User: A tyrosine on the target, a Swt1-like HEPN domain-containing protein from Bacillaceae, meets side chains from two helices of my minibinder.
Target: MIVTEKNADLELMKNAYGLLYEIENSLRSYIHRKMEDYYGIHWYEVAPRKEYNRPPSRTFDSLNFSDYSSYFAIYPKAFKKIPRKFLTLLHQLYPIRNKIAHNHLLTHKEFGLLEENVAFLVNFMQSNL
Starting binder: HLSPAEQEALIKRRLEASPEFQALQRDDARRQAMGGDEDPKEDEQVRQRMKDVQARIAAEVAQ

Model: That is target Y39, which touches binder D28, Q32, M50, K51 and Q54. Any effect on binding I describe comes from structure prediction, not from an experiment.

User: What would you expect the mutation M50R to do to binding?

Model: Probably weaken it greatly. M50, in the binder's third helix, rests against target Y39, and the arginine variant has no reliable bound position. A charged group likely suits that aromatic ring less well than hydrophobic methionine does.

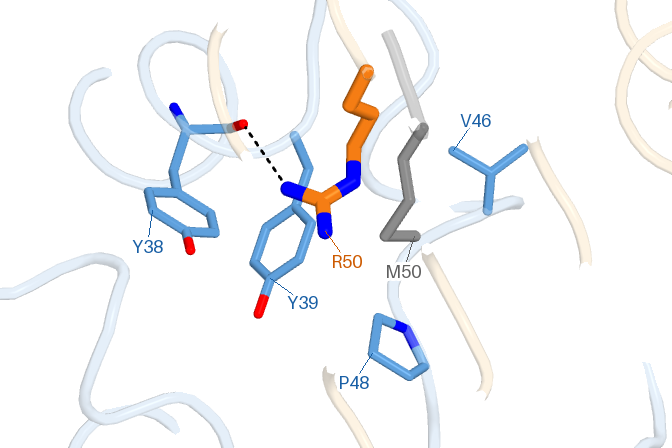
M50R, with the old side chain gray, the new one orange, and target Y38, Y39, V46 and P48 blue. These views use one predicted model apiece and draw its polar contacts as dashes; only those that persist from model to model count as bonds in the text.

User: Tell me whether Q32S affects binding.

Model: It seems to: predicted binding weakens sharply. From the second helix, binder Q32 hydrogen-bonds to target Y39 and the K77 backbone while lying against Y75, P76 and K77. Serine leaves the complex uncertain, probably because it is too short to span those partners.

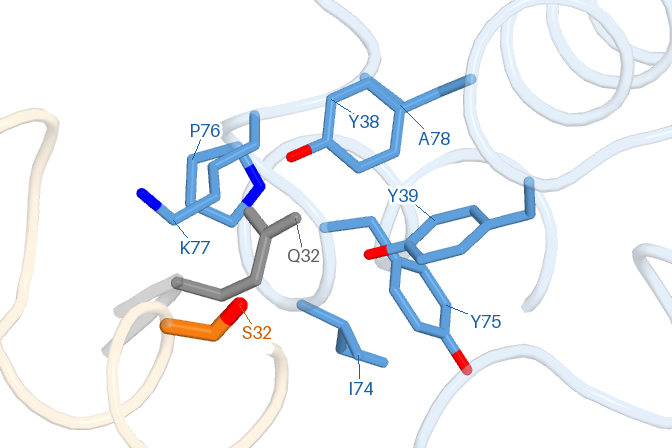
Q32S beside target Y39, Y75, P76 and K77.

User: Does the Q32I variant bind more tightly than the running best?

Model: No, much less tightly in the prediction, with no dependable pose. Isoleucine is bulkier than serine, but its side chain cannot hydrogen-bond. Together, the two variants suggest that this position needs both glutamine's reach and its amide.

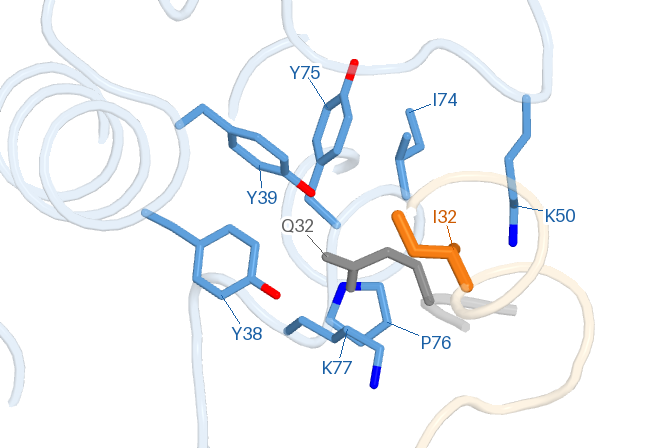
Q32I beside target Y39, Y75, P76 and K77.

User: So if I introduce F21Y, does binding go down?

Model: Yes, it is predicted to drop steeply. Binder F21, in the second helix, makes a hydrophobic contact with target V46. Tyrosine's added hydroxyl may be costly to bury there, though the variant's placement is too uncertain to show this.

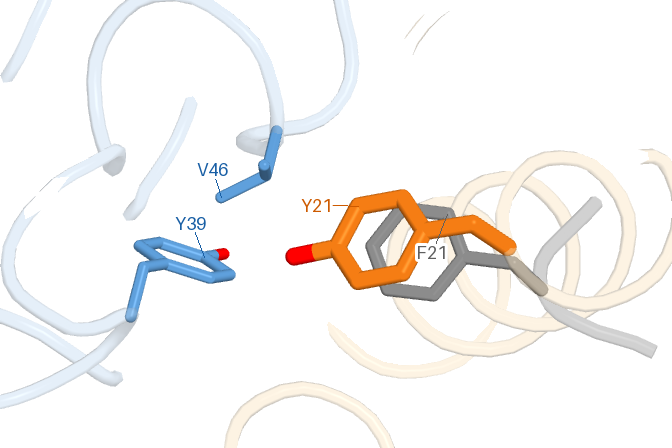
F21Y near target Y39 and V46.

User: What would you expect from R31H?

Model: Probably weaker binding. Binder R31, also in the second helix, only grazes target K77, and the histidine variant cannot be placed with confidence. So faint a contact doesn't explain the loss.

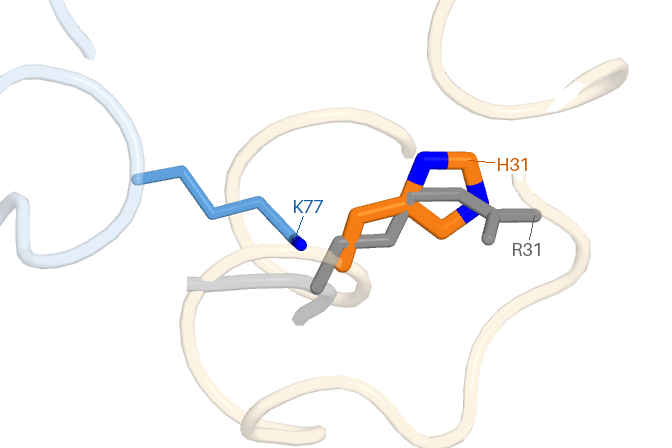
R31H near target K77.

User: Tell me whether R31W affects binding.

Model: It seems to: modelled binding weakens greatly, again without a trustworthy pose. Arginine favors helices more than histidine or tryptophan does, so R31 may matter more for the binder's own shape than for its brush with target K77.

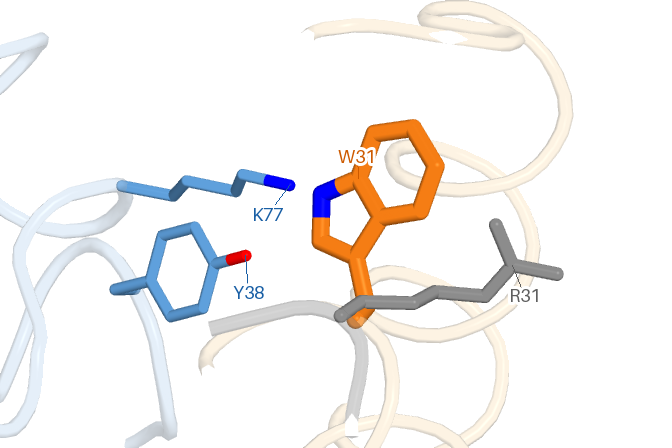
R31W near target Y38 and K77.

User: Does the D43N variant bind more tightly than the running best?

Model: No, it is expected to bind less tightly. Binder D43, in the third helix, forms a salt bridge with target K77. Asparagine is similar in size but neutral, and its complex is uncertain, which suggests the negative charge matters.

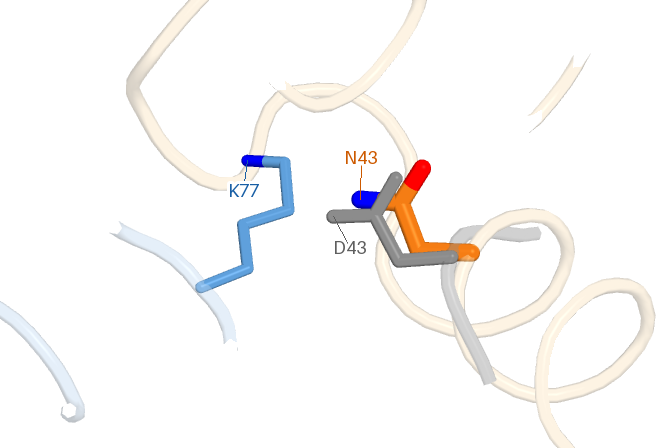
D43N beside target K77.

User: If I introduce E16Y, does binding go down?

Model: No, predicted binding goes up, making this the running best. Binder E16, in the first helix, hardly reaches target P55. Tyrosine hydrogen-bonds to the target's E45 backbone and lies against E45 and loop residues N53, R54 and P55. That broader contact apparently outweighs the loss of binder I11's contact with target H42.

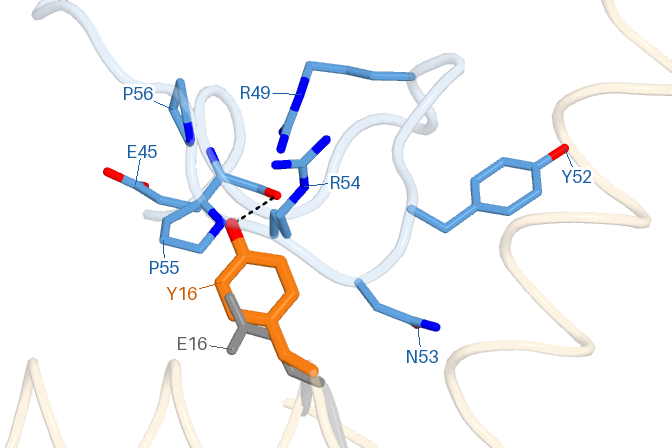
E16Y with target E45, N53, R54 and P55.

User: With Y16 kept, what would you expect Q25K to do?

Model: Probably weaken binding severely. Binder Q25, in the second helix, hydrogen-bonds to the backbone of target V46. Lysine gives no credible arrangement, perhaps because its tip reproduces the amide's bonding geometry poorly.

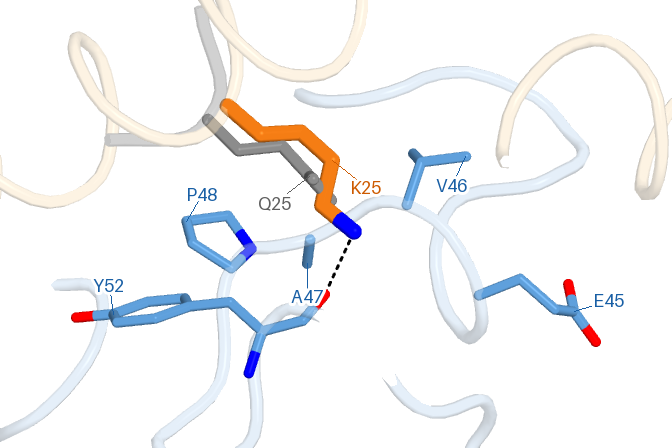
Q25K near target E45, V46, P48 and Y52.

User: Tell me whether Y16R affects binding.

Model: It seems to: computed binding improves, and R16 is carried forward. Arginine keeps the contacts with target N53, R54 and P55, and trades tyrosine's backbone bond and packing at target E45 for a salt bridge. Two other salt bridges disappear, binder K12 to target E45 and binder D37 to target K77. Still, a long, positive side chain seems well suited to covering the loop while pairing with the glutamate.

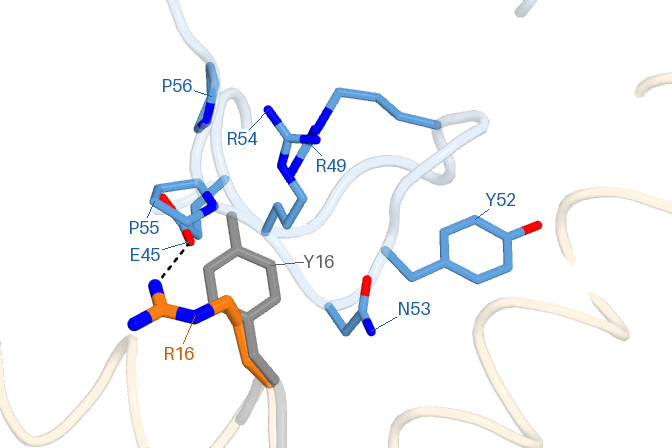
Y16R with target E45, N53, R54 and P55.

User: Does the G35W variant bind more tightly than the running best?

Model: No, less tightly, according to the model. The backbone of G35, in a binder loop, hydrogen-bonds to target K77, whereas tryptophan finds no lasting contact. Binder I11, R31 and E38 gain contacts with target H42, K77 and K81 respectively, without making up the difference. The loop may need glycine's flexibility.

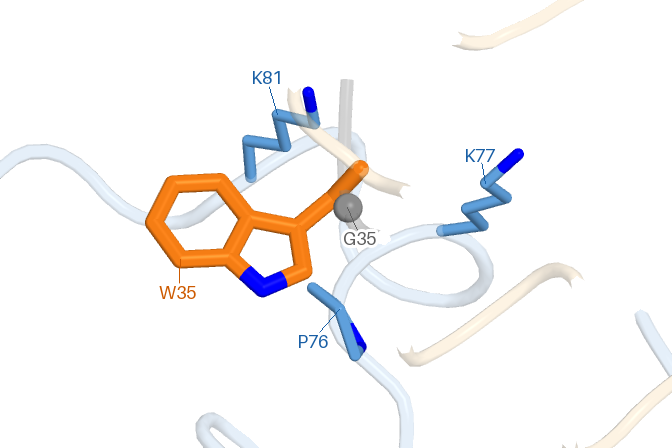
G35W near target P76, K77 and K81.

User: So if I introduce R47F, does binding go down?

Model: Yes, predicted binding falls a long way. From the third helix, binder R47 lies against target Y38 and hydrogen-bonds to the backbones of target D37 and Y38. Phenylalanine's ring cannot donate those bonds, a plausible reason why no convincing complex emerges.

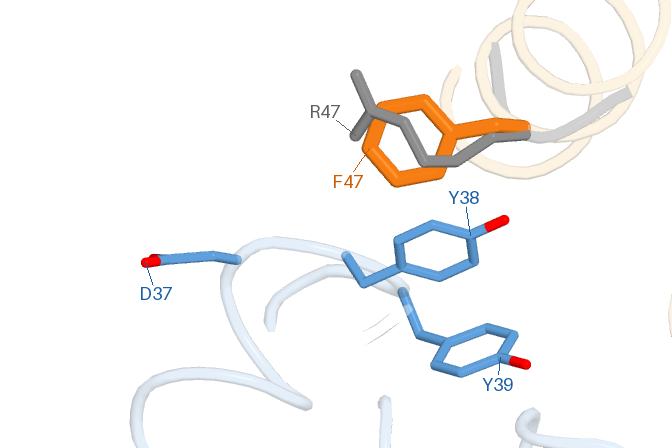
R47F beside target D37, Y38 and Y39.

User: What would you expect Q25R to do to binding, if anything?

Model: Probably nothing, so Q25 stays. Arginine retains the bond to target V46's backbone, adds one to E45's, and touches V46 and P48, while binder I11 regains target H42. Repulsion from nearby target R49 may cancel these gains. Positive charge alone therefore seems not to explain the lysine result.

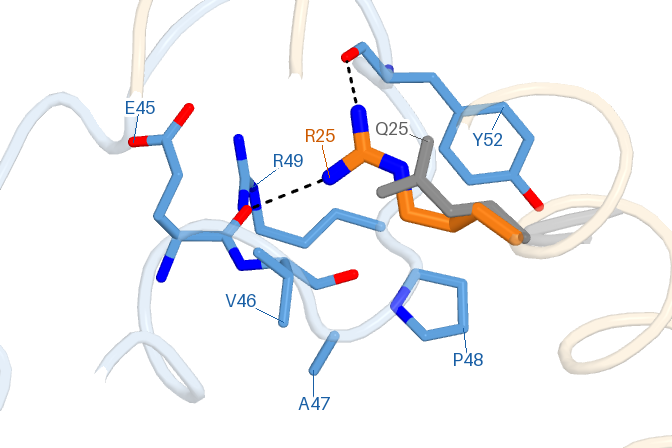
Q25R with target E45, V46, P48 and R49.

User: Tell me whether the mutation Q54L affects binding.

Model: It seems to: predicted binding weakens. Binder Q54, in the third helix, hydrogen-bonds to target Y39's backbone, while leucine touches target H42 instead. Binder E8 loses its contact with H42, and binder K51 its bond to target D37's backbone. Binder K12, Q25 and R31 gain contacts, but the lost backbone bonds may matter more.

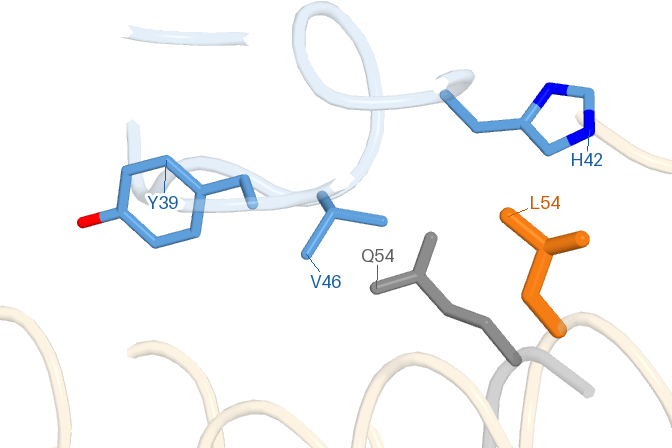
Q54L near target Y39, H42 and V46.

User: Does the E38T variant bind more tightly than the running best?

Model: Yes, more tightly in the prediction, so it becomes the running best. Binder E38, in the loop, has no consistent target partner, whereas threonine hydrogen-bonds to target K77. A short hydroxyl-bearing side chain may be easier to hold in place there than a flexible glutamate.

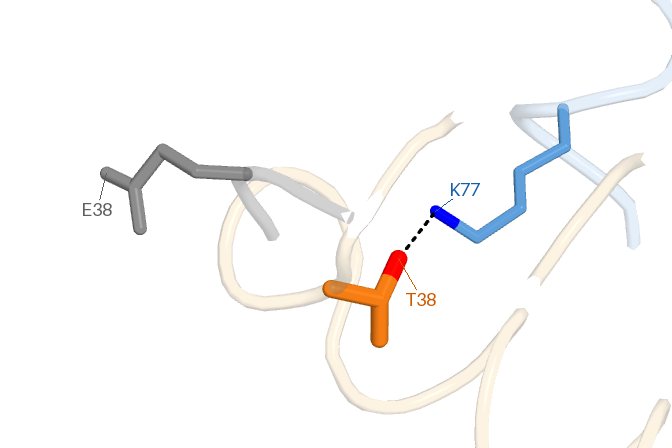
E38T beside target K77, with the old binder overlaid on the new pose.

User: If I now introduce Q25L, does binding go down?

Model: Yes, modelled binding drops heavily. Binder Q25 bonds to target V46's backbone and here also touches Y52, while leucine merely skims V46 and P48. Binder R16 also loses target R54, binder D28 loses target P48, and binder R47 loses its bond to target Y38's backbone. Taken with lysine and arginine, this suggests position 25 needs a well-placed, flat hydrogen-bond donor.

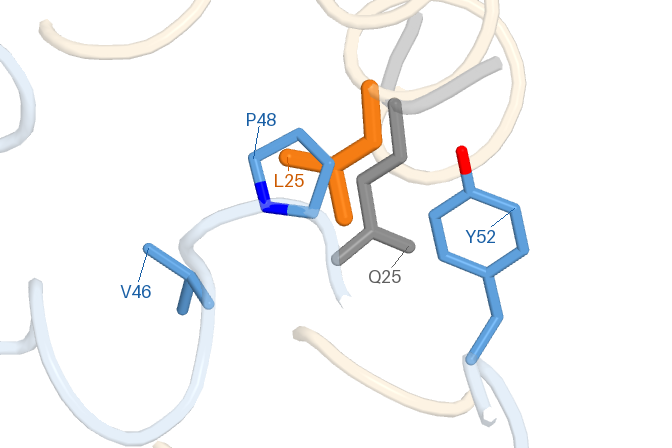
Q25L near target V46, P48 and Y52.

User: Which variant is best overall?

Model: The one carrying E16R and E38T, which is predicted to bind far better than the starting design, with a confidently modelled interface.
Its sequence: HLSPAEQEALIKRRLRASPEFQALQRDDARRQAMGGDTDPKEDEQVRQRMKDVQARIAAEVAQ

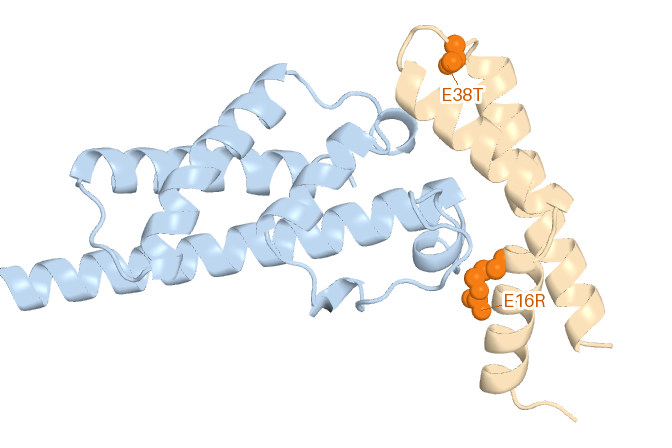
The whole complex, with the target pale blue, the binder pale orange, and binder R16 and T38 as orange spheres.

User: What does this target want from a binder?

Model: The predictions favor surrounding target Y39 with hydrophobic M50 and hydrogen bonds from D28 and Q32, and covering target V46 with F21. They favor bonds to the target's backbone from binder Q25, R47, K51 and Q54, with arginine tolerated at 25. Target K77 suits a negative D43, a small polar T38 and the backbone of G35, while target E45 and the N53 to P55 loop suit a long, positive R16.

They argue against hydrophobic replacements at binder positions 25, 32, 47 and 54, lysine at 25, serine at 32, tyrosine at 21, arginine at 50, a neutral amide at 43, and aromatic rings at 31 or 35.